# Substitutions at the interface of a minibinder and a bacterial pyridoxal-dependent decarboxylase

The starting design is a three-helix minibinder of 63 residues, modelled with its first helix lying across a bacterial pyridoxal-dependent decarboxylase. The target sequence may represent a single domain of the enzyme. Every structure and binding outcome described here is computed, and none has been measured.

Target sequence: MFSLLAYGREGYRYIVDNSIELAQEFGNYIRKSSYFELLAEVRLNIVCFKVTAACDTAEFLQKLNKIGLVFMTPTTFNHEKGIRAAFVNWRTTIEDIKLVCSLIENMINIK

Starting design: GPRVWTEKEEEYALEIWIILLYFLSQGESIEEAINKAYEIVDLDEFPSEEEAMEFIEEVAEEI

The predicted pose of the binder on its target:
């Protein structure tokens, strides 16, 4: 990671604002999906959700993490097992997240 | 980062870094930002609460 002096305050503001916007976009997809359920309101760069459809969760996470656009880990929230998605790649765009949502939809629809 | 982090540690560090920057941008002190990041991170990903706090502080040193 680089110091504040390397990026300047405007660069950091962009990074933070972009990451929050990405989380909101992803959270909206999750909220509207019949295959997933939010476990908490979207907060900052974090989306916590669970899969309600049948799927191989380990394979799901492995494939999504390989893309490198979202950092996803297994989690427990209020005694429920779920997934914590963190938006950490400041080069990621809204269009990238729309693509991720499309890929998730395709993956979860395959039986 | 300040030491060689594993790929997974780098991802957690980036998550925390963005959280810290957010609270700093809201006018909070670095100490306030650290405490708020502690409330947001997934503590289950760390061996202990003390190690989670140490990691957050380590990330804060990069700011």
């Amino acid at each position: 990671m680089f110091s504040l002096l390397a990026y300047g305050r405007e660069g950091y503001r962009y990074i933070v604002d972009n990451s929050i916007e990405l989380a909101q976009e992803f959270g909206n997809y999750i909220r509207k999906s019949s295959y997933f359920e939010l476990l908490a309101e979207v907060r900052l760069n974090i989306v916590c959700f669970k899969v309600t459809a049948a799927c191989d969760t380990a394979e799901f996470l492995q494939k999504l993490n390989k893309i490198g656009l979202v950092f996803m880990t297994p989690t427990t929230f209020n005694h429920e097992k779920g997934i914590r998605a963190a938006f950490v790649n400041w080069r990621t765009t809204i269009e990238d997240i729309k693509l991720v949502c499309s890929l998730i939809e395709n993956m979860i629809n395959i039986k | 980062g300040p030491r060689v982090w594993t790929e997974k540690e780098e991802e957690y560090a980036l998550e925390i870094w963005i959280i810290l920057l957010y609270f700093l941008s809201q006018g909070e002190s670095i100490e306030e930002a650290i405490n708020k990041a502690y409330e947001i991170v997934d503590l289950d990903e760390f061996p202990s609460e003390e190690e989670a706090m140490e990691f957050i502080e380590e990330v804060a040193e990069e700011i």

Early in helix 1, binder K8, E11 and Y12 gather around target F71, while binder E15 forms a salt bridge with target R84. Binder L14, W17, I18, I19, L21, Y22 and F23 cover a largely nonpolar surface that includes target Y12, I15, V16, I20, L44 and V88. Binder I40, in helix 2, and D42, in the following loop, meet target R43, T75 and R84.

Each variant is made from, and compared with, the best design up to that point, called the working design.

## 1. E11D and S25L

Swapping in E11D and S25L is predicted to make the design a stronger binder. Binder S25 has no stable partner, whereas leucine lies against target R9, R13 and V16 and makes a backbone hydrogen bond to R9. Binder position 11 stays on target F71. The leucine plausibly extends the nonpolar face of helix 1 onto the aliphatic stems of the arginines, although its effect is not isolated. Both substitutions are carried forward.

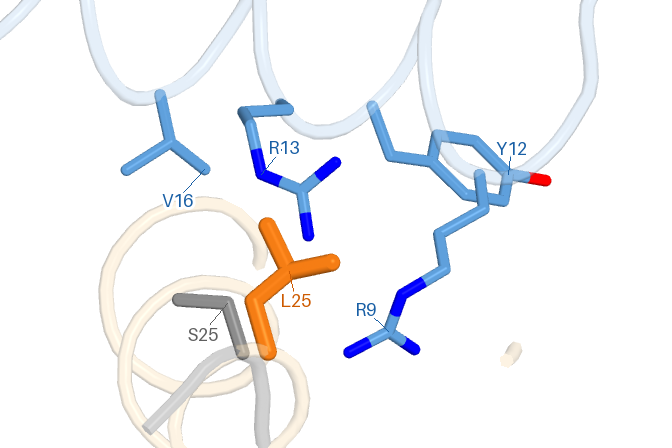
S25L is shown with the old side chain in gray, the new one in orange, and target R9, Y12, R13 and V16 in blue. These views use one predicted model apiece and draw its polar contacts as dashes; the text counts only contacts that most of the models share.

## 2. E39D and E51D

Together, E39D and E51D leave predicted binding essentially where it is. Neither glutamate, in binder helices 2 and 3 respectively, engages the target steadily. Afterward, D39 only grazes target R43 and D51 remains free. Shortening peripheral side chains while preserving their charge appears to matter little, and the working design is unchanged.

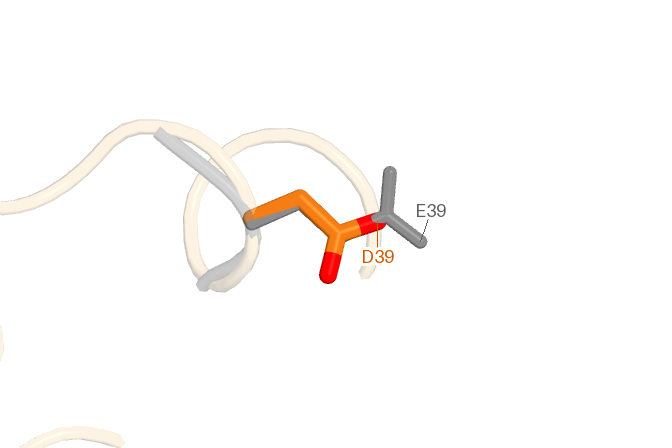
E39D is shown with no target residue near enough to draw.

## 3. K8F, Y12W and D44E

For the variant with K8F, Y12W and D44E, predicted affinity falls sharply. The binder shifts, and its positions 8, 11 and 12 all leave target F71. Binder F8 now skims target V88, W12 leans on target R84, and E44 in the loop sits more firmly against target T76. The bulky indole may not fit beside a new phenyl ring at this patch. The variant is set aside.

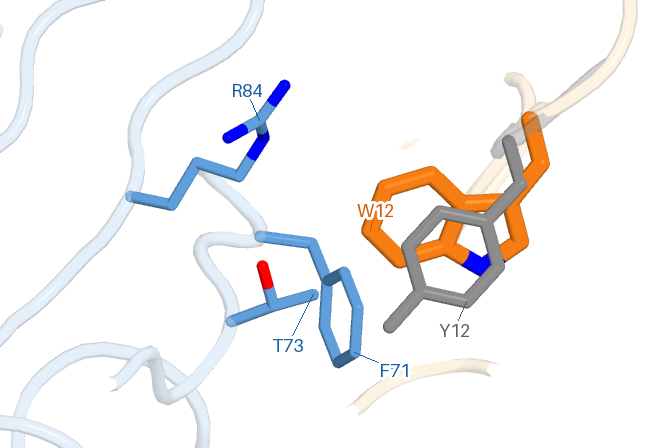
Y12W is shown with target F71, T73 and R84.

## 4. D11P, Y12L and L14A

The computed outcome for D11P, Y12L and L14A is a large loss. Binder P11 and L12 give up target F71, though A14 still meets target V88. The binder moves, gaining contacts with target Y12 through L25, V59 and E62 but losing the backbone hydrogen bond from I40 to target R84. Proline, which lacks an amide hydrogen, may distort helix 1, and alanine offers less nonpolar surface than leucine. The working design stands.

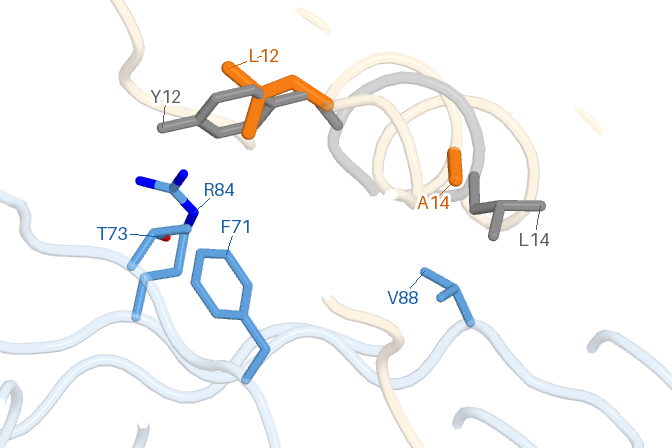
Y12L and L14A are shown with target F71, T73, R84 and V88.

## 5. D11G, I19Q and M53R

The variant carrying D11G, I19Q and M53R is expected to bind about as tightly as the working design. Binder Q19 keeps the isoleucine's contact with target L44 and adds a hydrogen bond to target N45. Hydrogen bonds also appear from binder Y12 and E15 to target T73 and N45, respectively. However, G11 hardly reaches target F71, and binder L25 loses its bond to target R9. Binder position 53 stays outside the interface. Gains and losses may cancel, and the variant is not adopted.

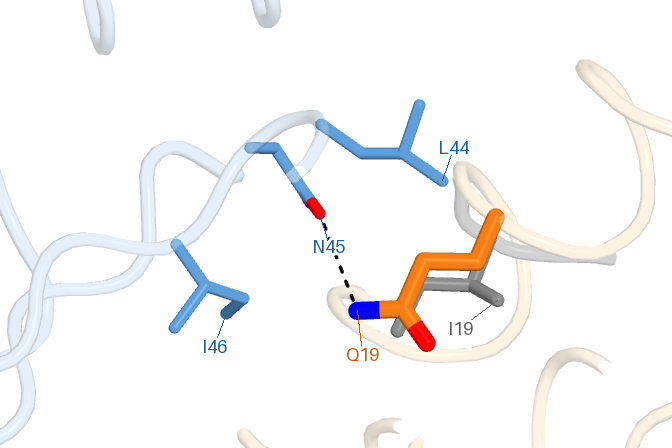
I19Q is shown with target L44, N45 and I46.

## 6. L14M, I18Y and D42S

Introducing L14M, I18Y and D42S is predicted to give a much weaker binder. Binder I18 nests among target V16, S19, N45 and V88. Tyrosine reaches target I15 and hydrogen-bonds to the backbone of target V88 and W90, but abandons V16 and N45. Binder M14 adds target M1, while S42 keeps the bond to target T75 and loses R84. The new hydrogen bonds apparently cannot offset altered packing and the removal of a negative charge beside the arginine. None of these substitutions is kept.

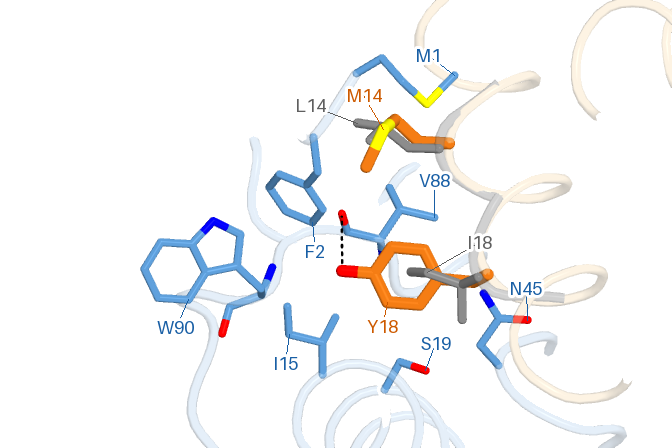
I18Y and L14M are shown with target M1, F2, I15, S19, N45, V88 and W90.

## 7. E15D, D42S and D44E

In combination, E15D, D42S and D44E push modelled binding steeply downward. Binder D15 retains the salt bridge to target R84, but exchanges the glutamate's packing on target I46 and A86 for V88. Binder S42 loses the hydrogen bond to target T75, while E44 gains hydrogen bonds to target T76. The result suggests that the salt bridge alone is insufficient without the contacts surrounding it. The working design is retained.

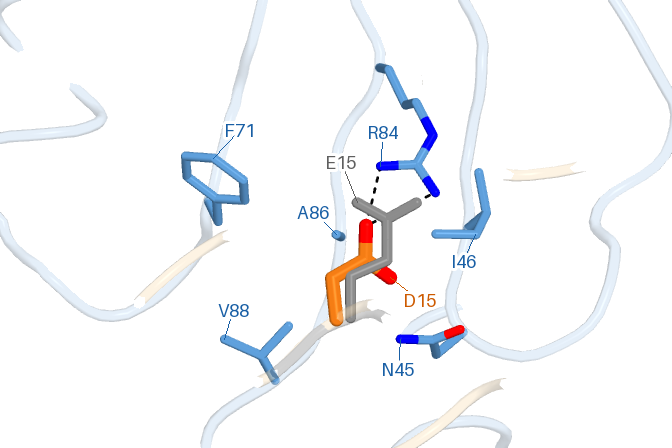
E15D is shown with target N45, I46, F71, R84, A86 and V88.

## 8. Y12R, I40R and D42G

With Y12R, I40R and D42G, predicted affinity drops far below that of the working design. The original residues engage target F71, R43, R84 and T75, but the variant cannot be placed reliably, so its contacts are unknown. Charge repulsion is a reasonable guess, since the binder gains arginines and loses an aspartate near target R43 and R84. The variant is discarded.

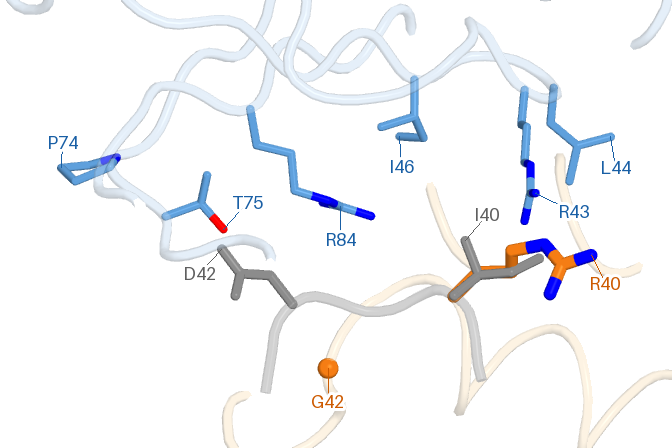
I40R and D42G are shown with target R43, L44, I46, P74, T75 and R84.

## 9. L43K and E45N

The predicted result of L43K and E45N is neither a gain nor a loss. Both lie in the binder loop after helix 2. Position 43 has no lasting target contact in either form, and position 45 merely brushes target T73 and P74 before and after. Such loose involvement probably explains the tolerance of altered charge. The working design stays as it is.

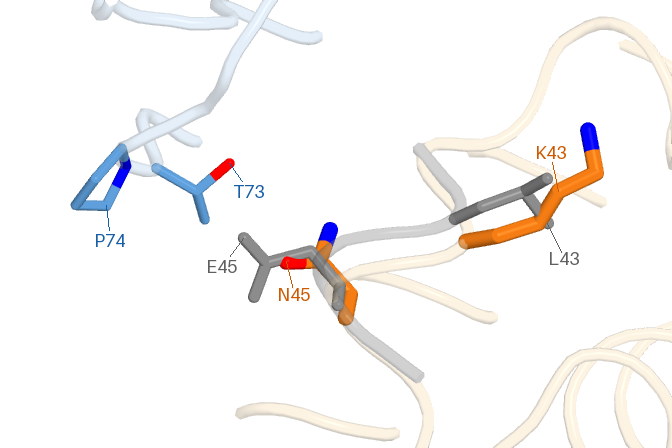
E45N and L43K are shown with target T73 and P74.

## 10. K8Y, D11E and I40V

The K8Y, D11E and I40V variant is computed to bind less tightly than the working design. Binder positions 8 and 11 remain on target F71, and Y8 also reaches target T73. Binder V40 preserves the backbone bond to target R84 but rests on target L44 instead of R43. The smaller valine may fill this site less well, though the contacts do not single out a cause. The substitutions are dropped.

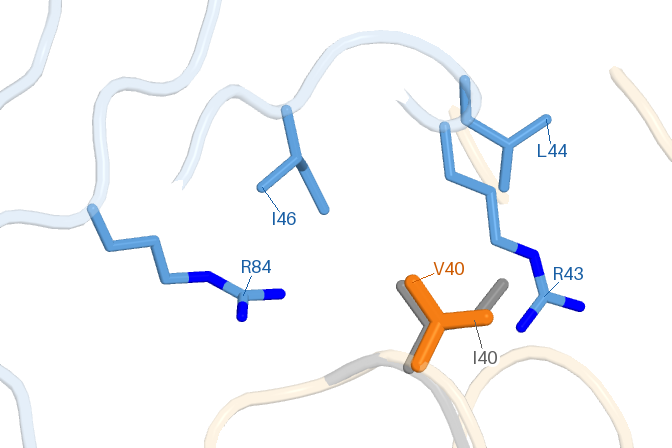
I40V is shown with target R43, L44, I46 and R84.

## 11. L14M, E15D and F23L

Swapping in L14M, E15D and F23L is expected to weaken binding greatly. In the working design, L14 covers target V88, E15 engages target I46, A86 and R84, and F23 meets target L44. No dependable arrangement emerges for the variant. Each substitution is chemically conservative, but together they may disturb too much of the binding face of helix 1, and none is retained.

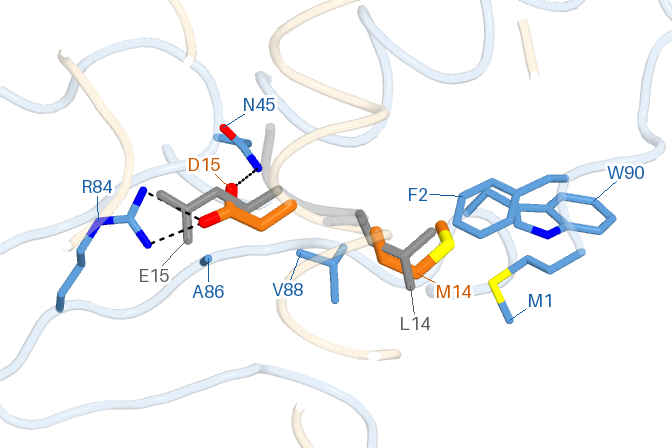
E15D and L14M are shown with target M1, F2, N45, R84, A86, V88 and W90.

## 12. E15D and Y22H

Pairing E15D with Y22H drives predicted binding far downward. Binder Y22 normally spans target V16, I20 and L44, a nonpolar patch that would seem poorly suited to the smaller, more polar histidine. Aspartate meanwhile shortens the binder's reach toward target R84. The variant's placement is too uncertain to confirm either explanation, and the working design stands.

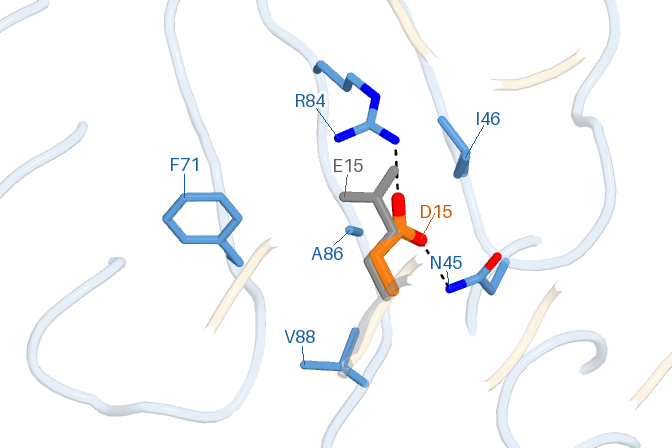
E15D is drawn among target N45, I46, F71, R84, A86 and V88.

## 13. L14A and D44H

For L14A with D44H, computed affinity falls. Binder A14 still touches target V88, and H44 rests on target T76, which the aspartate only grazes. No contact disappears to explain the loss. Alanine may simply bury less of the valine than leucine does, but an effect of the loop substitution cannot be excluded. Neither is carried forward.

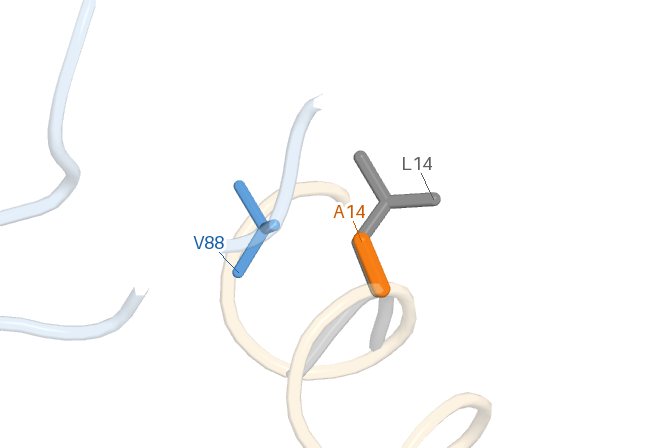
L14A is shown with target V88.

## 14. E15D and F23L

The modelled outcome for E15D and F23L is a heavy loss. The binder residues facing target R84 and L44 both become smaller, and the complex has no trustworthy geometry from which to read new contacts. This is variant 11 without L14M, so the methionine is not needed for a large decline. The recurrence of E15D casts suspicion on it, although it has not appeared alone. The working design is unchanged.

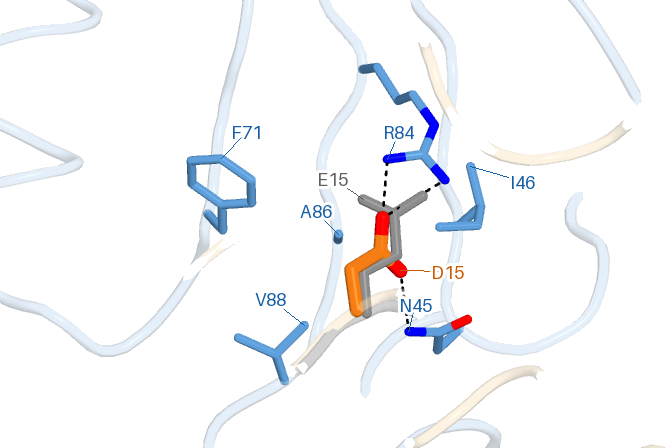
E15D appears beside target N45, I46, F71, R84, A86 and V88.

## 15. K8V and D44S

The variant with K8V and D44S is predicted to bind less tightly than the working design. Binder K8 lies against target F71, which valine scarcely reaches, and S44 loses the aspartate's faint contact with target T76. A short, branched side chain probably covers the aromatic ring less well than the methylene chain of lysine, and it is also less favorable in a helix. The variant is set aside.

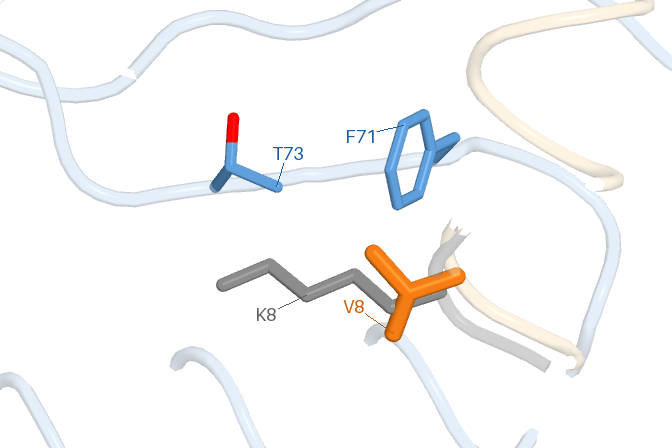
K8V is shown with target F71 and T73.

## 16. Y12F and F23S

Introducing Y12F and F23S is expected to leave the design a weaker binder. Binder F12 stays on target F71 as the tyrosine does, whereas S23 loses the phenylalanine's contact with target L44. Uncovering that leucine is the likelier cause, since a small polar side chain cannot replace the surface of a ring. Neither substitution is kept.

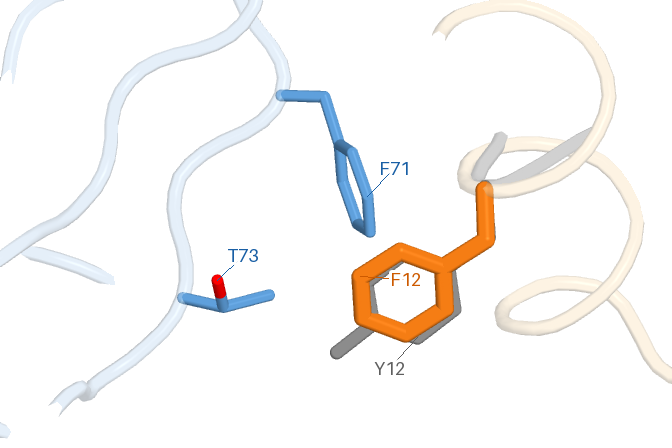
Y12F is shown with target F71 and T73.

## 17. K8F, Y12L and F23Y

Together, K8F, Y12L and F23Y push predicted binding upward. Binder F8 covers target T73 as well as F71, L12 remains on target F71, and Y23 keeps a ring against target L44. Binder L25 also gains target Y12.

K8F and Y12L each accompany a large predicted loss earlier, in variants 3 and 4, so those results did not rule them out individually. A ring at binder position 8 may fit best beside a compact residue at 12 in an undistorted helix. All three substitutions enter the working design.

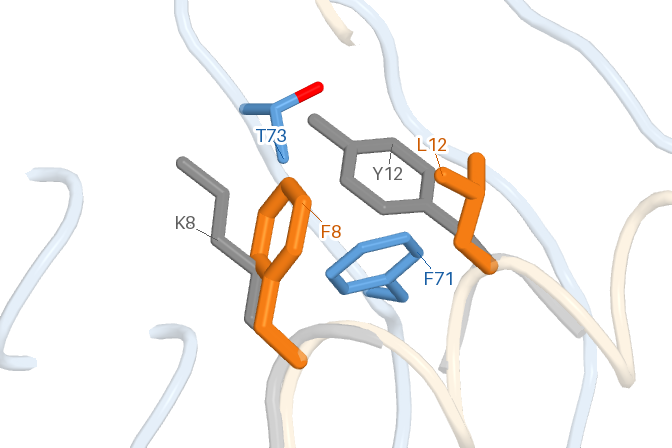
K8F and Y12L are shown with target F71 and T73.

## 18. W17M, I40L and A60L

For the W17M, I40L and A60L variant, predicted affinity rises relative to the updated working design. Binder L40 keeps target R43 and the backbone bond to target R84 while adding target L44. Binder M17 meets target L4 in place of the tryptophan's partners F2, Y12 and I15, and binder L25 loses target V16. Position 60 in binder helix 3 has no steady target contact before or after. Better packing at position 40 is plausible, but the contributions cannot be separated. All three are carried forward.

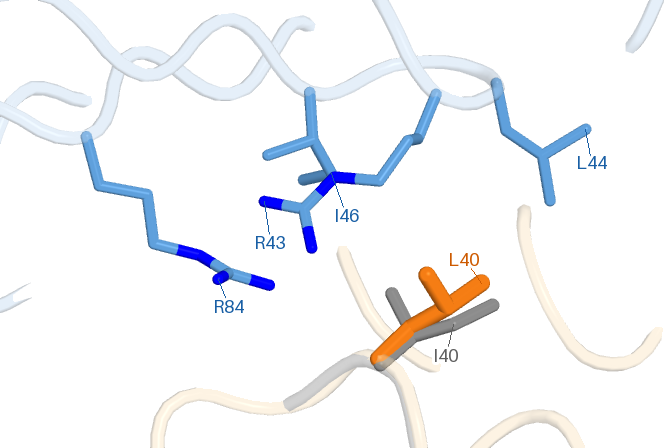
I40L is shown with target R43, L44, I46 and R84.

## 19. D11E, I18M and L40V

The computed outcome for D11E, I18M and L40V is a large loss. Binder M18 touches only target I15, relinquishing the isoleucine's site among target V16, S19, N45 and V88. Binder V40 loses target R43, and binder E15 loses a backbone hydrogen bond to target N45, while E11 stays on target F71. Variant 10 also contains E11 and V40 and declines less, which points toward I18M, although the backgrounds differ. The variant is not adopted.

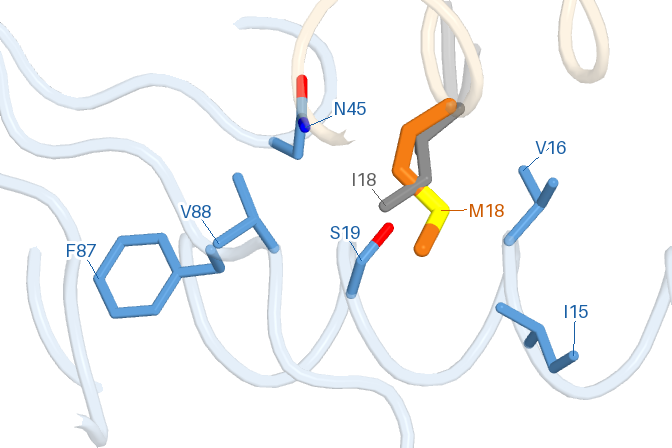
I18M is shown with target I15, V16, S19, N45, F87 and V88.

## The final design and what the target favors

The best design overall is variant 18, which carries K8F, E11D, Y12L, W17M, F23Y, S25L, I40L and A60L. Its interface is modelled with confidence, and it is predicted to bind far better than the starting design.

Final design: GPRVWTEFEEDLALEIMIILLYYLLQGESIEEAINKAYELVDLDEFPSEEEAMEFIEEVLEEI

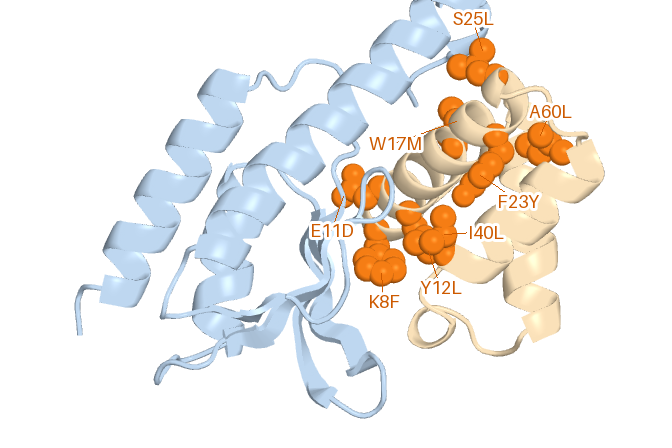
The final complex is shown with the target in pale blue, the binder in pale orange, and side chains that differ from the start as orange spheres.

Because the substitutions come in groups, preferences at single positions remain inferences. The predictions favor a long, mostly nonpolar face on binder helix 1. It begins with phenylalanine at 8 and leucine at 12 against target F71, and continues with leucine at 14 on target V88 and isoleucine at 18 among target V16, S19, N45 and V88. It ends with aromatic rings at 22 and 23 around target L44, and leucine at 25 against target R9, Y12 and R13. Methionine can stand in for tryptophan at binder position 17.

Around target R84, the predictions favor glutamate at binder position 15 for both charge and reach, aspartate at 42 bonded to target T75, and leucine at 40 spanning target R43 and L44. Binder positions 39, 43, 45, 51 and 53 appear tolerant of the substitutions tried.

The predictions argue against shortening binder E15, removing the acid at 42, replacing L14 or I18, or placing arginines near target R43 and R84. They also disfavor variants with proline at binder position 11, tryptophan at 12, valine at 8 or 40, or a nonaromatic residue at 23, and they never reward added contact at 44 when it comes with losses at the central positions.